A helical minibinder against a bacterial macro domain

The starting design is a 74-residue minibinder that rests its second and third helices on a largely loop-built surface of a bacterial macro domain-containing protein. All structures and outcomes here are computed, and none has experimental support.

Target sequence: MGSIEVIDADITTLRVDAIVNAANERLRGGGGVDGAIHRAGGPAVLEDCRRVVPDGARLPTGEAIATTAGDLPARLVVHTVGPVYAAAGDDAPALLRSCYERSLAVAAEEGCRSIAFPSISTGIYGYPVDDASRIAMDVLTAHVDAGQEPSVVTMCCFGEDDRAVYQQALEDLRTG

Starting binder: IEKYDFTGLSPEERVELYREIYRKYFERLKDPGVSKAERREIGRYVLDTYDDAAPGLTAEDEAAVREVLKEAYR

The two are predicted to dock like this:
Amino acid sequence: MGSIEVIDADITTLRVDAIVNAANERLRGGGGVDGAIHRAGGPAVLEDCRRVVPDGARLPTGEAIATTAGDLPARLVVHTVGPVYAAAGDDAPALLRSCYERSLAVAAEEGCRSIAFPSISTGIYGYPVDDASRIAMDVLTAHVDAGQEPSVVTMCCFGEDDRAVYQQALEDLRTG
Amino acid sequence: IEKYDFTGLSPEERVELYREIYRKYFERLKDPGVSKAERREIGRYVLDTYDDAAPGLTAEDEAAVREVLKEAYR
Repeated sequence: MGSIEVIDADITTLRVDAIVNAANERLRGGGGVDGAIHRAGGPAVLEDCRRVVPDGARLPTGEAIATTAGDLPARLVVHTVGPVYAAAGDDAPALLRSCYERSLAVAAEEGCRSIAFPSISTGIYGYPVDDASRIAMDVLTAHVDAGQEPSVVTMCCFGEDDRAVYQQALEDLRTG
Repeated sequence: IEKYDFTGLSPEERVELYREIYRKYFERLKDPGVSKAERREIGRYVLDTYDDAAPGLTAEDEAAVREVLKEAYR
């Protein structure tokens, strides 16, 4: 039986099979959760990112790819590239949905039973948190309800305000 | 798009240069003469450089960058 949990925590401390990184298309690190993951994971993470997305290549928006987790407690990192809301226009919802779906698929292919997600695209990429939370919870609940692996799913938010938004989206799906 | 030289800058000088670049581009994006192609080029530049700038930027800087991206992709 699968589970979904929404928490306010530092994703880099979680002991799960996979943590998801809100990455840029170059996979070269950045601010926010991306920076935290690279700092905590150490140089092995960036080195593996260079292997899977070489200089000059780009991981397309909506795609995901796995790397080593380096020094992180997690077994691996699944990097996904969320839409830049203004740039994606009408495509933004489908691209964000794809981030969650592709990350779940990649983690399943790697034999993961547990996965933790950050709030994808809601930082400088500008996705409104209310809308993003509904897309995320729709994908994650459908996944768990279908009995698919990874069966233990965590939505790991930064801060109580975002946690509450994602929790409300989850509750709306379960009672609505 | 003008390329800027970051060689030899301190961390504080890098952050200040990024602020100046983003401010200049925001003003450029408001120019009624700017083409859609140039707007997209500026948007791409900001996205490509933001992760390098981010460790030194404040929350107010991040909000300003979000507005630059909105204008670039209108």

From helix 2, the binder's Arg44 forms a salt bridge with the target's Glu25, Asp48 hydrogen-bonds to the backbone of Arg26, and Asp51 hydrogen-bonds to Asn24 while lying against Gly30. The binder's Tyr50, Glu62, Arg66 and Leu69 gather around the target's Ile124, while Leu47 meets Val84 and Tyr73 covers Ala86 and Ala87. Each mutant is made from, and compared with, the best design so far, called the parent. Mutations always refer to the binder.

The first mutant combines R14K in helix 1 with V68L in helix 3, where neither original residue holds a steady contact. With the parent as the baseline, predicted affinity stays about level. These conservative replacements make no lasting contact either, and the parent is kept.

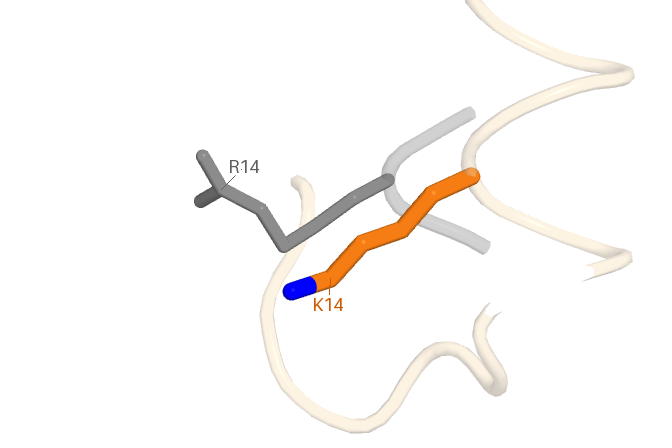
R14K, with no target residue near enough to draw; close-ups show old side chains in gray, new ones in orange and target residues in blue. The close-ups each come from a single predicted structure, whose polar contacts are dashed; some don't hold up in repeat predictions, and the text doesn't count them.

Next come V34L, D51F, A54P and A59P. Asp51 bonds to the target's Asn24, Ala54 grazes its Gly31, and the other two sit off the interface. Predicted recognition of the target is poorer, and the parent stands. The mutant cannot be placed reliably. Phenylalanine cannot supply aspartate's hydrogen bond, and prolines can disrupt helices, so either change may contribute.

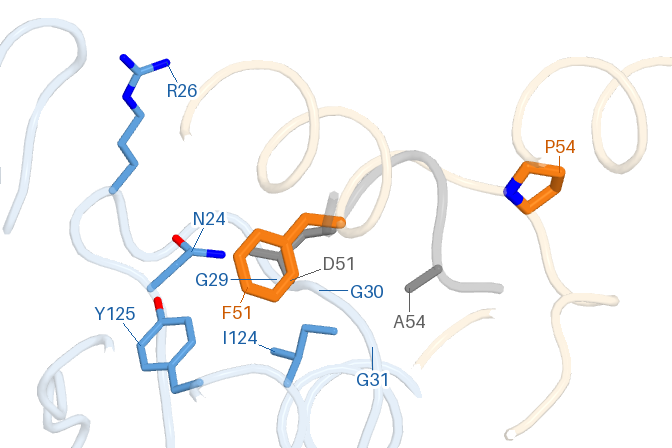
D51F and A54P beside the target's Asn24, Gly30 and Gly31.

D5S alters a loop residue with no steady contact, and R44K replaces the arginine that pairs with the target's Glu25 near the like-charged Arg58. There is reason to expect stronger binding, and this mutant becomes the parent. Lys44 keeps both the salt bridge and the awkward neighbor, while the binder's Leu47 gains packing on Tyr125. That packing may help, but neither mutation can be credited alone.

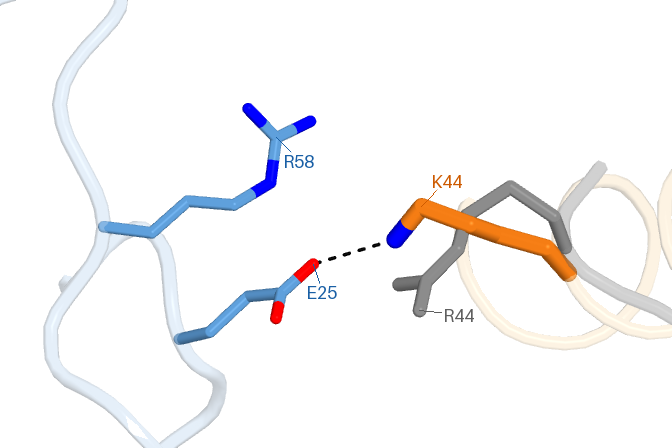
R44K with the target's Glu25 and Arg58.

Of the residues changed by Y22F, V65I and V68L, only Val65 touches the target, at Ile124. Modelled binding improves, and all three mutations carry forward. Ile65 keeps that contact, the binder's Ala54 settles against Gly30, and Leu47 leaves Val84. The larger isoleucine may fit the hydrophobic patch better, although Phe22 could act through the fold. V68L already appeared in a neutral pair, making it a less likely explanation.

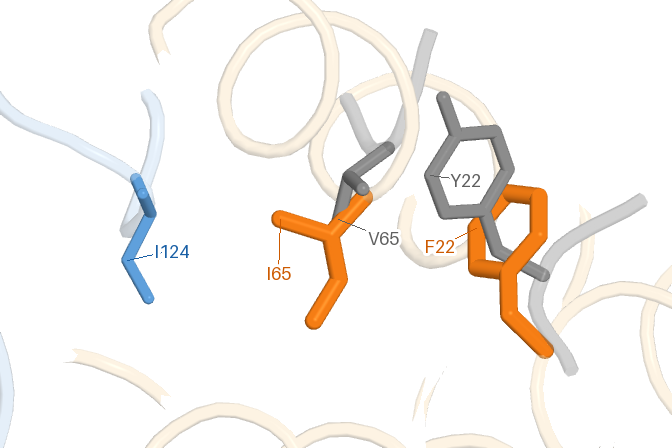
V65I and Y22F, with the target's Ile124.

R14K, F26K, G33S and T49S all change residues without a steady hold on the target. In this binder, they are predicted to boost binding, and they join the parent. The new side chains also stay clear, but the binder's Arg40 now hydrogen-bonds to the backbone of Ala87. The effect is presumably indirect, and the contacts do not reveal its source.

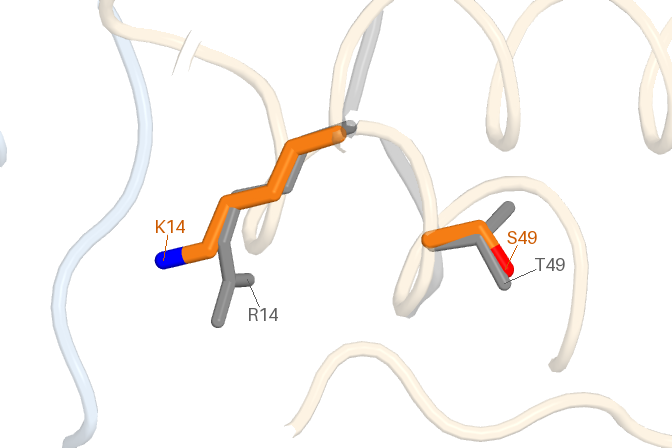
R14K and T49S, with no target residue close enough to draw.

The next mutant carries K44R, E62K, L69G and K70H. Lys44 pairs with the target's Glu25, Glu62 leans on Ile124, Leu69 brushes Val84, Ala86 and Ile124, and Lys70 skims Ala86. Introducing these mutations is expected to lower binding sharply, so they are dropped. No dependable pose emerges. Glycine may loosen helix 3, and the charge reversal at 62 may add to the damage.

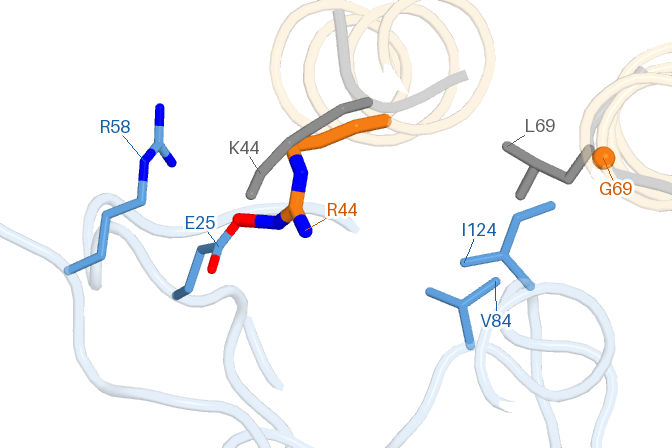
K44R and L69G with the target's Glu25, Arg58, Val84 and Ile124.

D48Y, D51Q and D52E change three helix 2 aspartates. In this parent, Asp48 forms salt bridges with the target's Arg26 and Arg58, Asp52 also pairs with Arg26, and Asp51 bonds to Asn24. Against that baseline, predicted affinity falls, and the parent stays. Tyr48 only grazes Arg26, Glu52 loses contact, and Gln51 hydrogen-bonds to Tyr125 instead. The bridge from Lys44 to Glu25 goes too. Lost charge pairing is the likely cost.

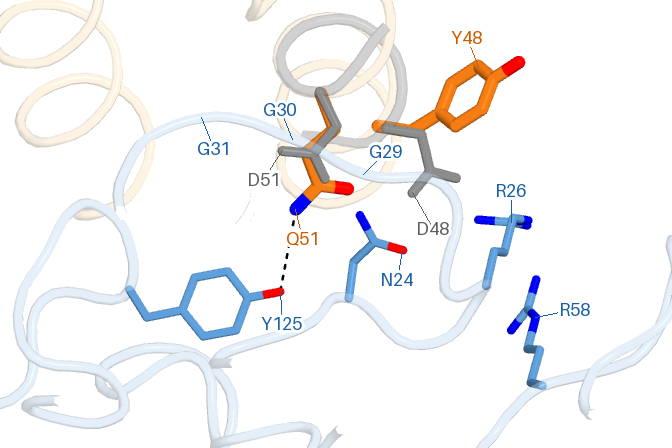
D51Q and D48Y near the target's Asn24, Arg26, Arg58 and Tyr125.

R40K, D51E and A54Y replace residues that meet the target's Ala87, Asn24 and Gly30, respectively. Computed recognition is far poorer than in the parent, which is retained. Lys40 loses the backbone hydrogen bond. Glu51 still bonds to Asn24 but approaches the target's Asp34, probably causing repulsion. Tyr54 spreads over Gly30 and Gly31, so added contact is no guarantee of a gain.

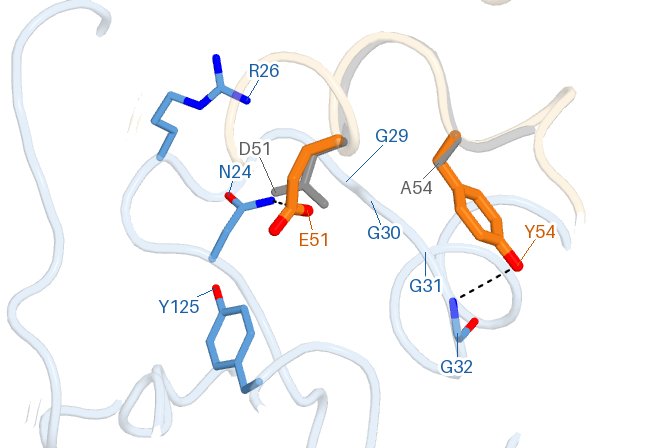
D51E and A54Y by the target's Asn24 and the loop from Gly29 to Gly32.

L47D, D48I, Y50Q and R66N come together. Leu47, Tyr50 and Arg66 all press on the target's Ile124, with Leu47 also reaching Tyr125 and Arg66 bonding to the Gly123 backbone. Asp48 holds Arg26 and Arg58. Much weaker binding is expected, and the mutant is set aside. Its placement is uncertain, plausibly because it puts polar groups against a hydrophobic patch while removing the arginines' acidic partner.

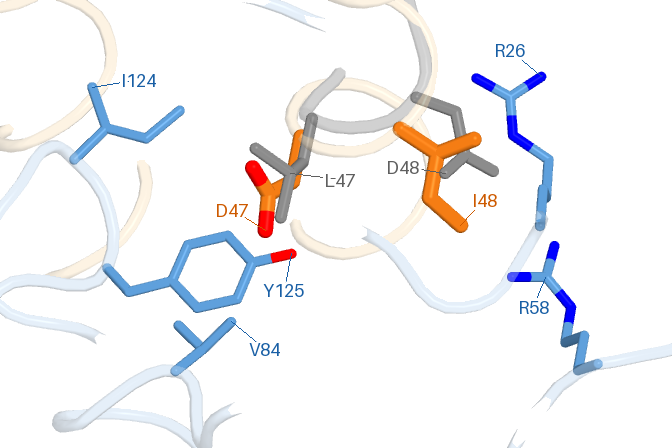
L47D and D48I, laid onto the parent's pose, with the target's Arg26, Arg58, Ile124 and Tyr125.

R40I and D52Q replace the binder's links to the Ala87 backbone and to Arg26. Modelled binding deteriorates, leaving the parent in place. Neither new residue keeps a contact, and the Lys44 salt bridge and Asp48's backbone hydrogen bond also vanish. Isoleucine's side chain cannot donate a hydrogen bond and glutamine is uncharged, which probably explains the direct losses.

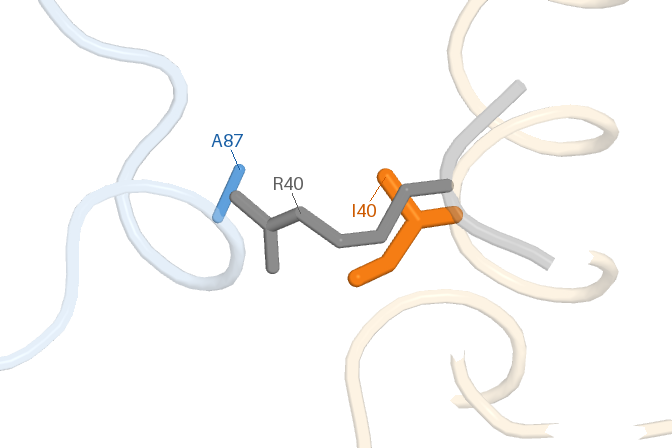
R40I with the target's Ala87.

K44R returns, now with E62D. Lys44 pairs with the target's Glu25, and Glu62 rests on Ile124. In this binder, the pair boosts predicted binding and is adopted. Asp62 stays on Ile124, yet Arg44 loses the salt bridge and only skims Arg58, while Leu47 leaves Ile124. The contacts do not explain the gain, but they suggest the Glu25 bridge is dispensable.

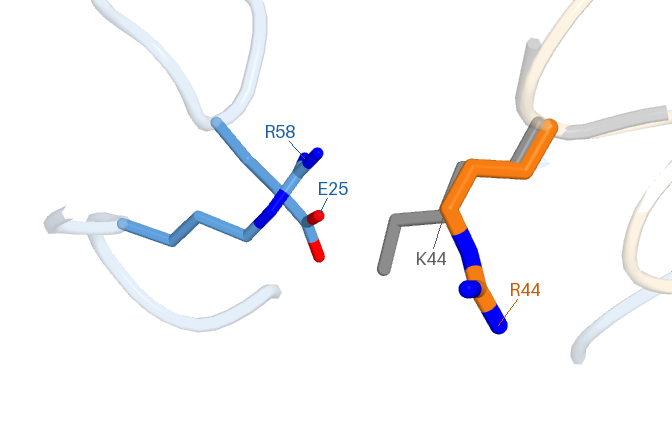
K44R beside the target's Glu25 and Arg58.

D51H and D62I change the aspartate on the target's Asn24 and Gly30 and the one on Ile124. Introducing them should lower binding, by prediction, and neither is kept. His51 touches Asn24 but hydrogen-bonds to Tyr125, and Ile62, although hydrophobic, loses contact. Leu47 regains Ile124, while Asp48 loses its bridge to Arg58. As with glutamine, a bond to Tyr125 seems a poor substitute for one to Asn24.

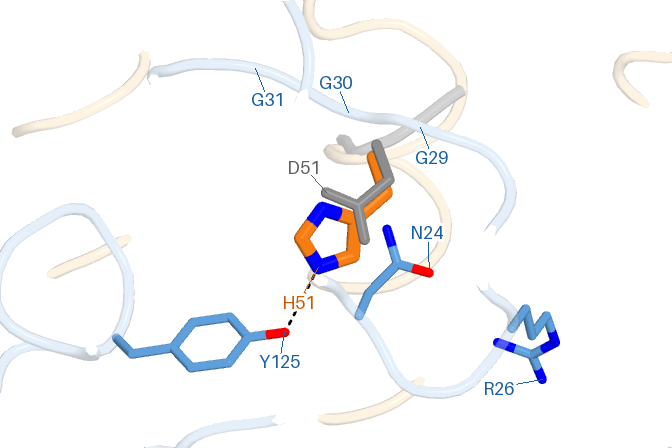
D51H with the target's Asn24, Gly30 and Tyr125.

L47E and L69P replace one leucine lying on the target's Tyr125 and another brushing Val84, Ala86 and Ile124. Relative to the parent, computed affinity drops steeply, and both are discarded. No convincing bound arrangement is found. A charge in a hydrophobic spot and a proline within helix 3 are both plausible causes.

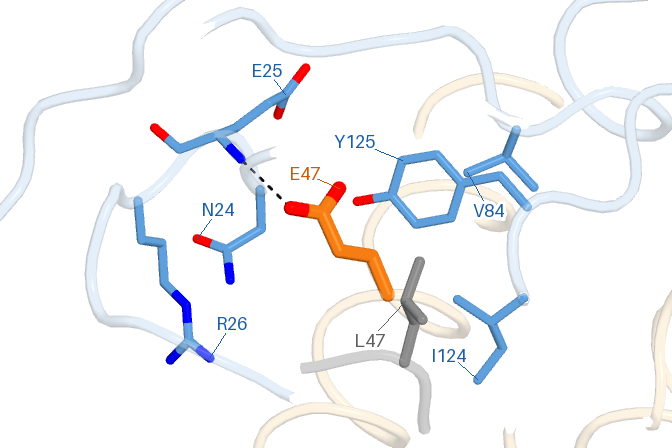
L47E near the target's Val84, Ile124 and Tyr125.

D51N and A54P alter two residues lying on the target's Gly30, with Asp51 also bonded to Asn24. Predicted recognition is much poorer, so the parent remains. Asn51 touches Asn24 without the hydrogen bond, and Pro54 loses contact. Arg40 and Asp48 lose their hydrogen bonds to the target's backbone as well. The missing charge or a distorted helix 2 could be responsible.

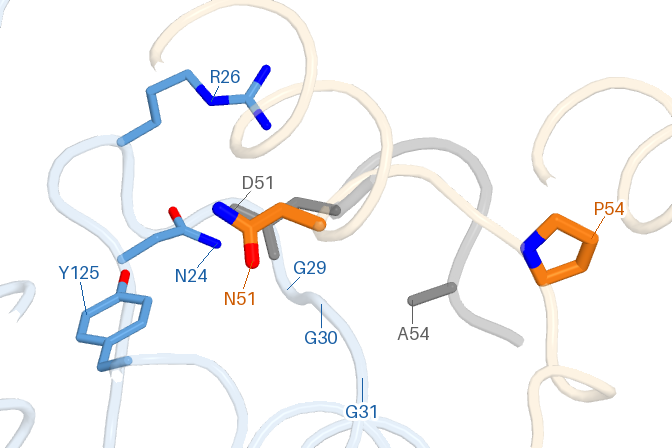
D51N and A54P with the target's Asn24, Arg26 and Gly30.

D48S, A54Y and L69H change the partner of the target's Arg26 and Arg58, the alanine on Gly30, and the leucine near Val84. There is reason to expect weaker binding, and the parent is kept. Ser48 hydrogen-bonds to Arg26 but cannot form salt bridges. Tyr54 covers Gly30 and Gly31, and His69 packs against Val84, apparently without making up for the lost charge.

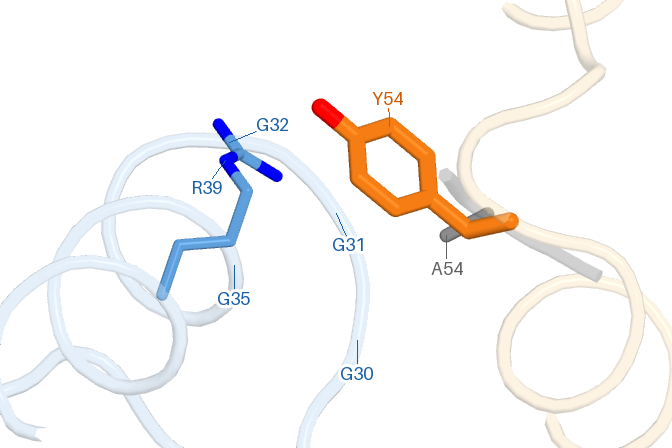
A54Y with the target's Gly30, Gly31, Gly32, Gly35 and Arg39.

The best design overall is the K44R and E62D mutant, with a confidently modelled interface and far better predicted binding than the start. It carries D5S, R14K, Y22F, F26K, G33S, T49S, E62D, V65I and V68L, with position 44 back to arginine.

Final binder: IEKYSFTGLSPEEKVELYREIFRKYKERLKDPSVSKAERREIGRYVLDSYDDAAPGLTAEDDAAIRELLKEAYR

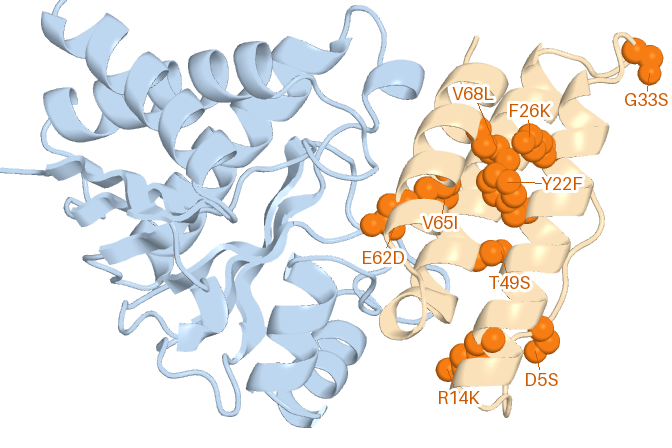
The final complex, with the target pale blue, the binder pale orange and side chains that differ from the start as orange spheres.

Because mutations always came in groups, the preferences of single positions are inferences. On the polar side, the predictions favor aspartates at binder positions 48 and 52 facing the target's Arg26, with Asp48 also reaching Arg58. They favor Asp51 against Asn24, since every mutant replacing it fares worse, and a small Ala54 against Gly30. On the hydrophobic side, they favor Leu47 on Tyr125, and Tyr50, Ile65, Asp62 and Arg66 around Ile124. Arg40 bonds to the Ala87 backbone, Tyr73 covers Ala86 and Ala87, and position 44 accepts arginine or lysine. The predictions argue against acids at 47, loss of charge at 48 or 52, tyrosine at 54, and proline or glycine substitutions in the two contacting helices.